# Side-chain replacements in a nanobody against an Acinetobacter Arc family protein

The surface this nanobody covers is mostly helical: a polar stretch rich in serine and aspartate runs into a hydrophobic patch, which a helix near the C-terminus helps to form. It belongs to an Arc family DNA-binding protein from Acinetobacter, and the sequence here may be just one domain. Every structure and binding effect described below is predicted by computation, not measured.

Target: MSNNGGNLTIQYNLRWSEEMRDRIAAAAKENTRSMNQEIIARLEESFNNDISDSTLDAVISSFLFGLISKYESQKKAHLALIPKAELYNDENAIKLFTKEAERCDMLVSEIQDILRSFKSSIDSSI

Starting nanobody: EVQLVESGGGTVQPGGSLRLSCEVSGTILGIALAGWDRQAPGKQRELVATIGFFGRTDYADSVKGRFAISRDKDKNTVYLEMNNLKPEDTAVYYCDVLYYRPGEPPGPRSWGQGTQVTVSS

This is the structural model for those sequences.
């Protein structure tokens, strides 16, 4: 049993649920290593910068920004149809396109709330 | 239209410090990923540091503990604080961003003309 340049002479008694113990034991068996090795590997993975923390951050934010951009594009498309509906005096179409544009605004606002909530949670953990 | 302007480069002695700035101008929803690359003469471009929208950072091993990337929460500005500079840090430094605009597809990753950092005695 080795580590990445340190000694495995430090001992700390860890308390955890039976569920967590069973999950780690199953993972250790699947990975063909001891419980201690499995725990250390997962802790090292959590500290490892090879899987880019900023890249994972960017994947999440890019998905949410992409959704915002999509709904703003859809809003623009619905609003662009209103002058044509007005030309034909189609009041039902005007109402529909206005309502769909407002729905897009609501979706954007909800996604922006998610972005703010997630950013606030990360700031608190630092 | 979105534009990037790097600044803050210069010449310093070994052990010195510099602060690079990258200002992203134009109307954007936000910057999902920003970073600094560098290229020394005759060498390949090297990723130095990155920061995500939520503030998670990554660093090249050669600069860990000496460089700090940050971004302004209210502005579209990204910073690289460089401390304990070494001759091997001499390079042109480029700001690199992935940004999103209202109602448009995501912009390509973009970088500016770069800013020269020279570390020599």
């Amino acid at each position: 049993m080795s580590n990445n340049g340190g000694n495995l002479t430090i001992q700390y008694n860890l308390r955890w649920s039976e569920e967590m113990r069973d999950r780690i034991a199953a993972a250790a068996k699947e990975n063909t290593r001891s419980m201690n090795q499995e725990i250390i590997a997962r802790l090292e993975e959590s500290f490892n910068n090879d899987i880019s923390d900023s890249t994972l951050d960017a994947v999440i934010s890019s998905f949410l920004f992409g959704l915002i951009s999509k709904y703003e594009s859809q809003k623009k498309a619905h609003l662009a149809l209103i002058p044509k509906a007005e030309l034909y005096n189609d009041e039902n179409a005007i109402k529909l396109f206005t309502k769909e544009a407002e729905r897009c605004d609501m979706l954007v606002s909800e996604i922006q709330d998610i972005l703010r909530s997630f950013k606030s949670s990360i700031d608190s953990s630092i | 239209e979105v534009q990037l302007v790097e600044s803050g480069g210069g010449t310093v002695q070994p052990g010195g410090s510099l602060r690079l700035s990258c200002e992203v101008s134009g109307t954007i929803l936000g910057i999902a990923l920003a970073g600094w690359d560098r290229q020394a003469p005759g060498k390949q471009r090297e990723l130095v540091a990155t920061i995500g929208f939520f503030g998670r950072t990554d660093y090249a091993d050669s600069v860990k503990g000496r460089f700090a990337i940050s971004r302004d929460k209210d502005k579209n500005t990204v910073y690289l604080e460089m401390n304990n500079l070494k001759p091997e840090d001499t390079a042109v430094y480029y700001c690199d961003v992935l940004y999103y605009r209202p109602g448009e597809p995501p912009g390509p990753r973009s970088w500016g003309q770069g800013t020269q950092v020279t570390v020599s005695s």

Numbering is sequential along each chain and follows no antibody scheme. Replacements are always in the nanobody. Each design is compared with the parent sequence, meaning the best one so far.

## 1. F53Q + Y100I

F53Q + Y100I is predicted to be deleterious. In the parent, CDR2 residue F53 lies against target S61, F65 and L115, while Y100 in CDR3 hydrogen-bonds to target S62 and touches F65 and G66. The variant cannot be placed reliably on the target. Glutamine may suit that hydrophobic patch poorly, but either replacement could be responsible.

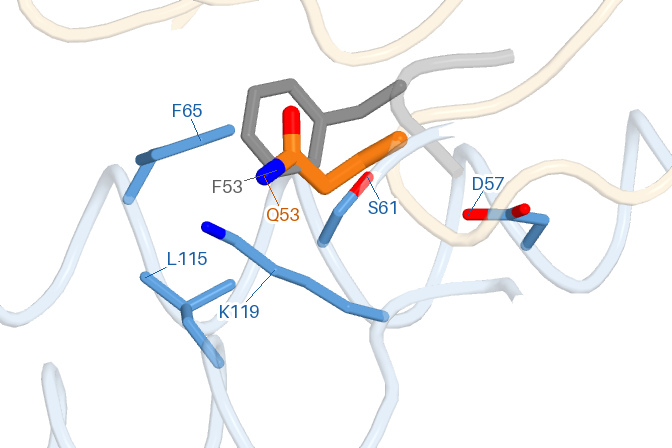
F53Q near target D57, S61, F65, L115 and K119, with the old side chain gray, the new one orange and target residues blue. The close-ups each come from a single predicted structure, whose polar contacts are dashed; some don't hold up in repeat predictions, and the text doesn't count them.

## 2. A32V + E104S

A32V + E104S is predicted to be neutral, so the parent stays. In CDR1, valine trades alanine's contact with target S62 for S61 and F65. S104 keeps the hydrogen bond to target S69, which uses the nanobody backbone and so plausibly needs no glutamate. Elsewhere, Y100 gains a bond to the target S62 backbone, and F54 loses contact with target K119.

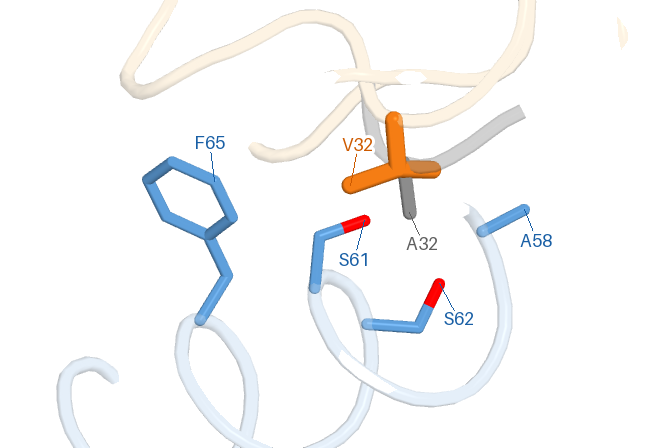
A32V beside target A58, S61, S62 and F65.

## 3. L29Q + E104N

Predicted binding is weaker with L29Q + E104N. The parent's L29, in CDR1, rests on target F65, I68 and S69, and the variant has no dependable binding geometry. Since position 104 already tolerates serine, I suspect the polar glutamine on this largely nonpolar surface.

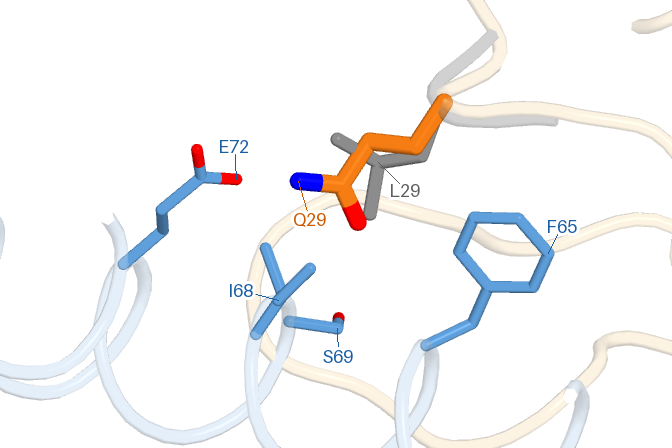
L29Q laid onto the parent's pose, with target F65, I68, S69 and E72.

## 4. G52Y + G103D

G52Y + G103D is strongly disfavored by the calculation. G52 in CDR2 only grazes target S54 and D57, and the backbone of G103 in CDR3 hydrogen-bonds to target E72. No convincing complex emerges. Tyrosine may crowd CDR2, and aspartate could be repelled by target E72.

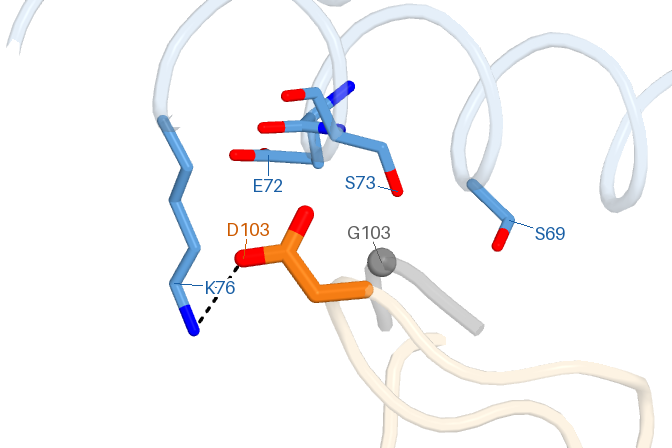
G103D near target S69, E72, S73 and K76.

## 5. F53H + L98S

F53H + L98S leaves predicted binding about the same, and neither replacement is kept. Histidine preserves the ring contacts with target S61, F65 and L115 and the backbone bond to D57, while a bond to the target L115 backbone replaces the one to K119. A flat ring may be what counts here.

In CDR3, S98 gives up leucine's marginal contact with target S62. L29 also loses target S69, and Y100 loses target G66.

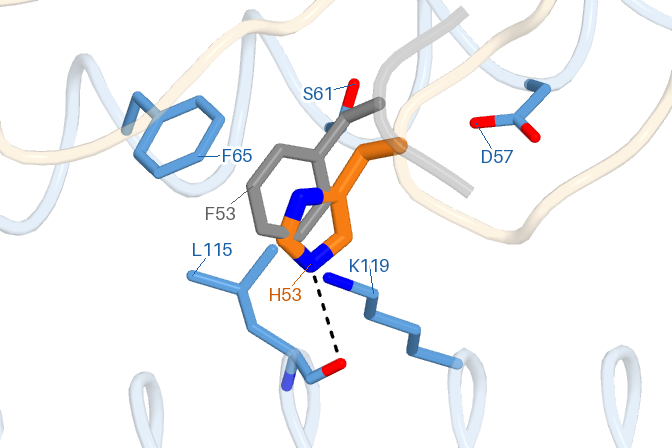
F53H among target D57, S61, F65, L115 and K119.

## 6. A32L + Y100G

A32L + Y100G is predicted to diminish binding. Both original side chains touch target S62, and the variant's position is uncertain. Leucine may be too long for a site that accepts alanine and valine. Glycine removes the side chain facing target F65 and may also loosen CDR3.

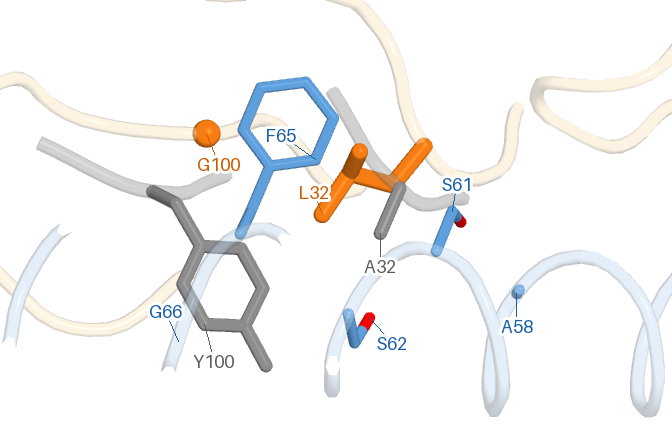
A32L + Y100G with target A58, S61, S62, F65 and G66.

## 7. A32M + P102M

The A32M + P102M design is predicted to bind more weakly. The parent's P102 only brushes target E72, but proline may hold CDR3 in shape. With no trustworthy model, I cannot separate that loss from the effect of another long side chain at 32, beside target S62.

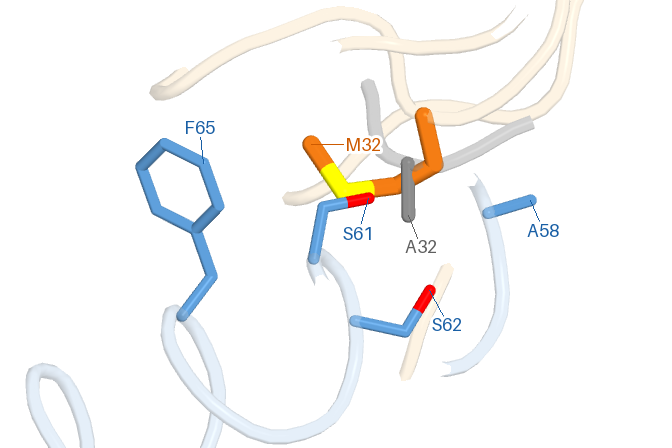
A32M near target A58, S61, S62 and F65.

## 8. F54L + D58E

Predicted binding is much weaker for F54L + D58E. In the parent's CDR2, F54 nestles among target D57, I60, S61, L115, F118, K119 and I122. D58 hydrogen-bonds to target S52 and S54 and to the backbone of D53 and S54.

The variant finds no reliable pose. Leucine may underfill the hydrophobic site, and glutamate's extra methylene could push the carboxylate out of register.

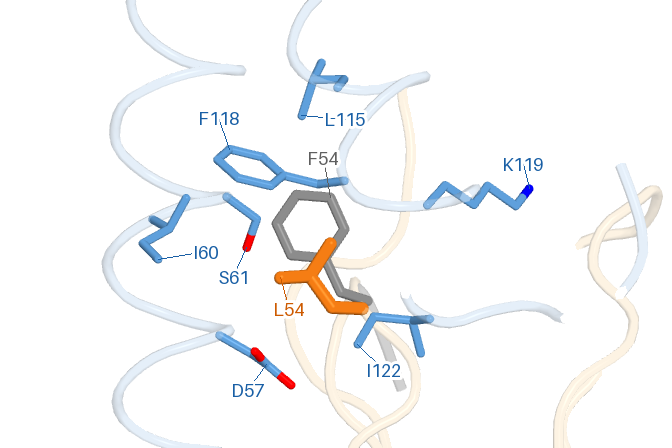
F54L surrounded by target D57, I60, S61, L115, F118, K119 and I122.

## 9. G52N + F54H

G52N + F54H is predicted to be highly deleterious. Its placement is unresolved, leaving only the parent's contacts to reason from. Histidine is smaller and more polar than phenylalanine, probably a poor match for target I60, L115 and F118. Asparagine may also need room that G52, next to target S54 and D57, does not have.

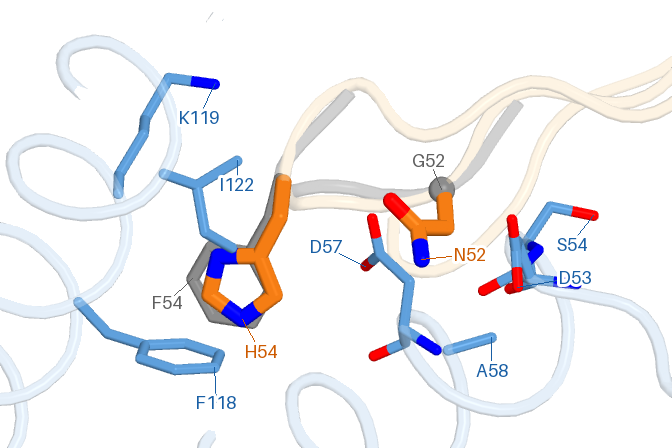
G52N + F54H overlaid on the parent's pose, with target D53, S54, D57, A58, F118, K119 and I122.

## 10. D58N + L98G

D58N + L98G is predicted to diminish binding sharply, and yields no credible complex. Asparagine is about the size of aspartate but swaps a charged acceptor for a neutral amide, which may serve the donors at target S52 to S54 less well. L98 contributes little direct contact, though glycine there could destabilize the base of CDR3.

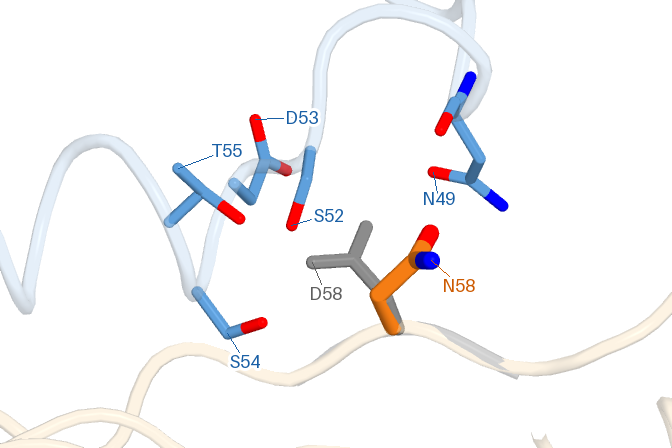
D58N superimposed on the parent's pose, near target N49, S52, D53, S54 and T55.

## 11. G30A + I31S

The calculation heavily disfavors G30A + I31S. Both CDR1 residues make only glancing contact with target F65 in the parent, and the variant's pose is uncertain. Contacts do not explain so large an effect, although a change in loop shape might.

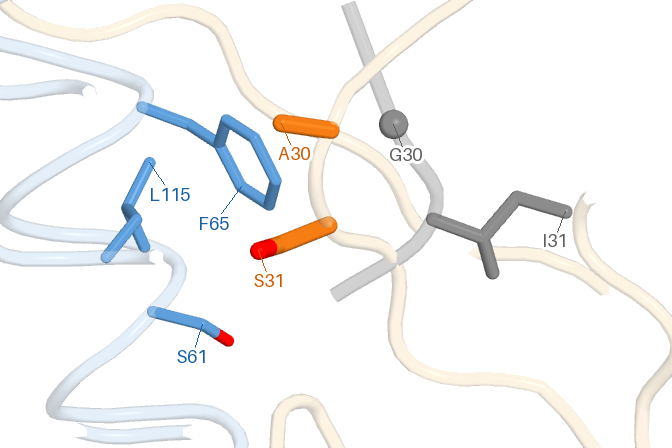
G30A + I31S laid onto the parent's pose, with target S61, F65 and L115.

## 12. F53L + D58E

With F53L + D58E, the nanobody is predicted to bind far more weakly. It again lacks a well-defined position. Leucine removes the ring lying against target F65 and L115, and glutamate may disturb the bonds around target S54. D58E also appears in design 8, which makes it a suspect without clearing either leucine.

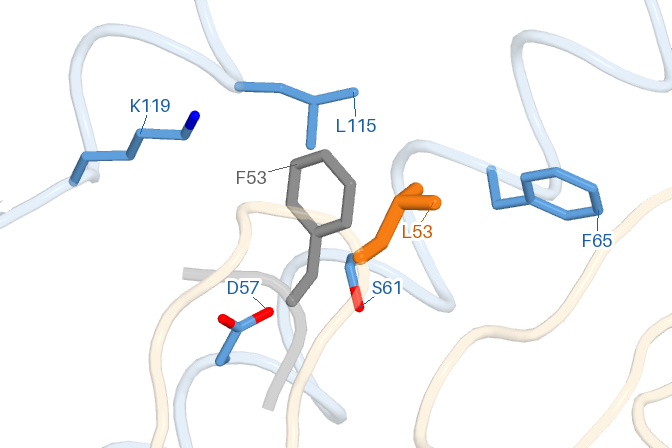
F53L with target D57, S61, F65, L115 and K119.

## 13. G30L + L98M

G30L + L98M makes predicted binding much weaker. The original residues merely skim target F65 and S62, respectively, and the variant cannot be modelled with confidence, so contacts offer little explanation. Together with design 11, this suggests that CDR1 needs the small size or backbone freedom of G30.

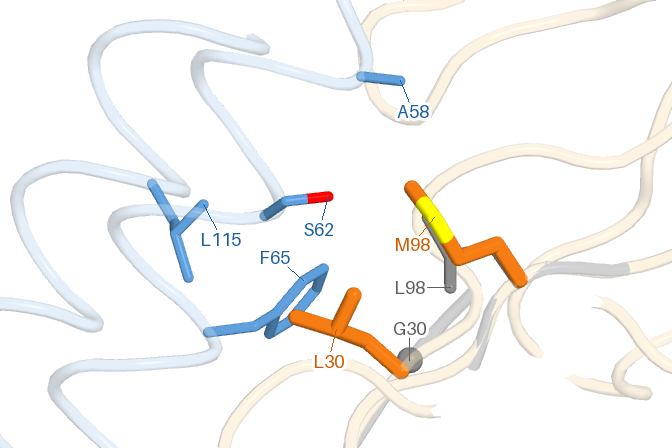
G30L + L98M overlaid on the parent's pose, near target A58, S62, F65 and L115.

## 14. T50Q + Y100T

T50Q + Y100T is predicted to be beneficial and becomes the parent sequence. In CDR2, the longer glutamine keeps threonine's hydrogen bond to target S54, rests against that residue and adds a bond to target T55. T100 retains contact with target F65 but gives up S62 and G66.

Meanwhile, A32 gains target A58 and S61, P106 gains target S62, and L29 loses target F65. The smaller residue at 100 may let its neighbors settle closer, or Q50 may supply the gain. Either way, Y100 is dispensable in this pairing, so its loss need not explain designs 1 and 6.

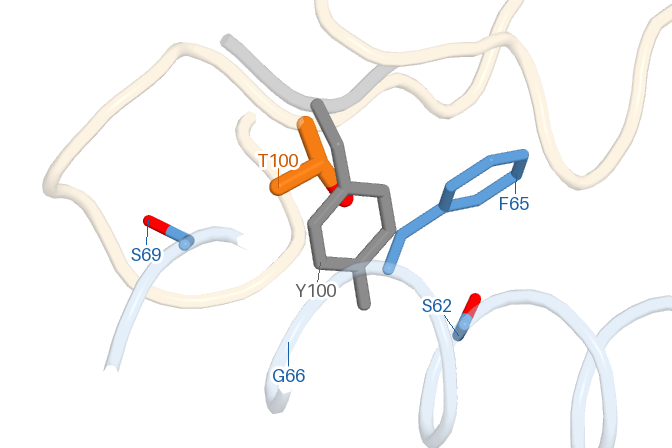
Y100T beside target S62, F65, G66 and S69.

## 15. F54W + R56H

F54W + R56H is predicted to boost binding, and both replacements are carried forward. W54 keeps the backbone bond to target D57 and contacts with I60, S61, L115 and F118. It loses target K119 and I122 in this model, but reaches L64 and hydrogen-bonds to the backbone of L115 and F118. A large ring bearing an NH donor seems to suit the site.

Next to it in CDR2, H56 preserves arginine's contacts with target D53 and D57 and adds a further hydrogen bond to D57. Either change could account for the improvement.

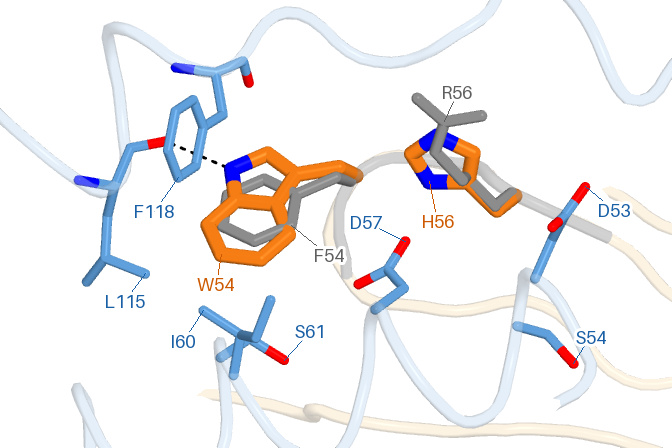
F54W + R56H with target D53, S54, D57, I60, S61, L115 and F118.

## 16. F53W + G103Y

F53W + G103Y is predicted to bind more tightly and replaces the parent. W53 keeps phenylalanine's contacts with target S61, F65 and L115 and its backbone bond to D57, adding a hydrogen bond to the target L115 backbone.

In this parent, the G103 backbone bonds to target S69. Y103 retains that bond and lays its ring against target E72 and K76, whose long side chains offer some nonpolar surface. L29 also regains target F65. Both new rings plausibly help, but neither is tested alone.

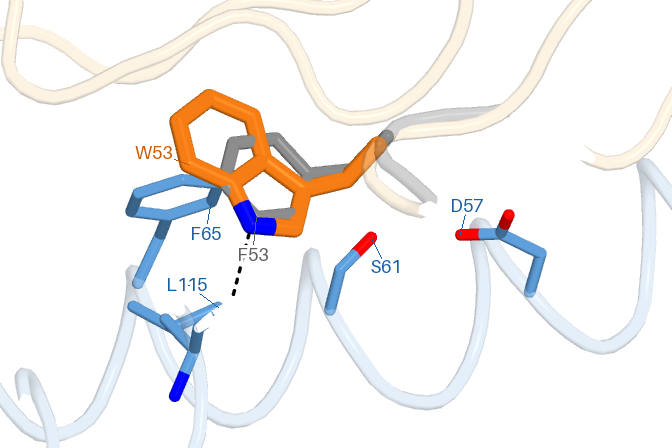
F53W against target D57, S61, F65 and L115.

## What this target wants from a binder

The best design overall carries T50Q + F53W + F54W + R56H + Y100T + G103Y. Its predicted binding is much stronger than that of the starting nanobody, though the modelled interface is only moderately confident.

Final nanobody: EVQLVESGGGTVQPGGSLRLSCEVSGTILGIALAGWDRQAPGKQRELVAQIGWWGHTDYADSVKGRFAISRDKDKNTVYLEMNNLKPEDTAVYYCDVLYTRPYEPPGPRSWGQGTQVTVSS

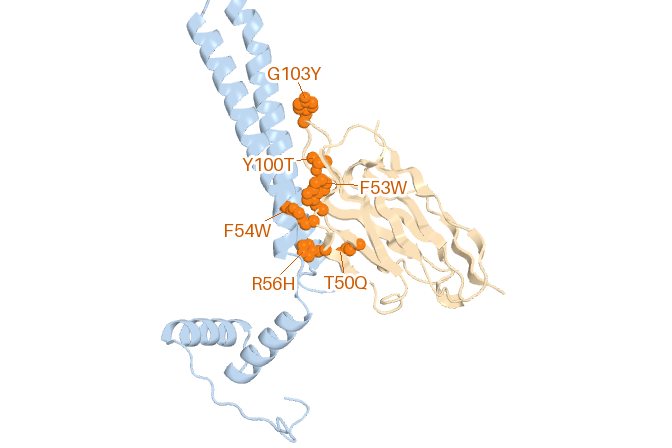
The final complex, with the target pale blue, the nanobody pale orange and side chains that differ from the start as orange spheres.

CDR2 carries the core of the interface. The predictions favor large aromatics at 53 and 54, covering target I60, L64, F65, L115 and F118 and hydrogen-bonding to the L115 backbone. In the final model, W54 touches target K119 and I122 as well. The backbone from 53 to 56 bonds to target D57. At the polar end, the favored residues are glutamine at 50, histidine at 56 and aspartate at 58, facing target S52 to D57.

Around this core, the predictions favor a hydrophobic L29 on target F65 and I68, a small residue at 32, threonine at 100 and tyrosine at 103. Position 104 binds through its backbone and tolerates serine.

The calculation disfavors designs that replace G30, G52 or D58, lose the ring at 53, shrink residue 54, put leucine or methionine at 32, or place an acid at 103 near target E72. Because all replacements come in pairs, these position-by-position preferences remain inferences.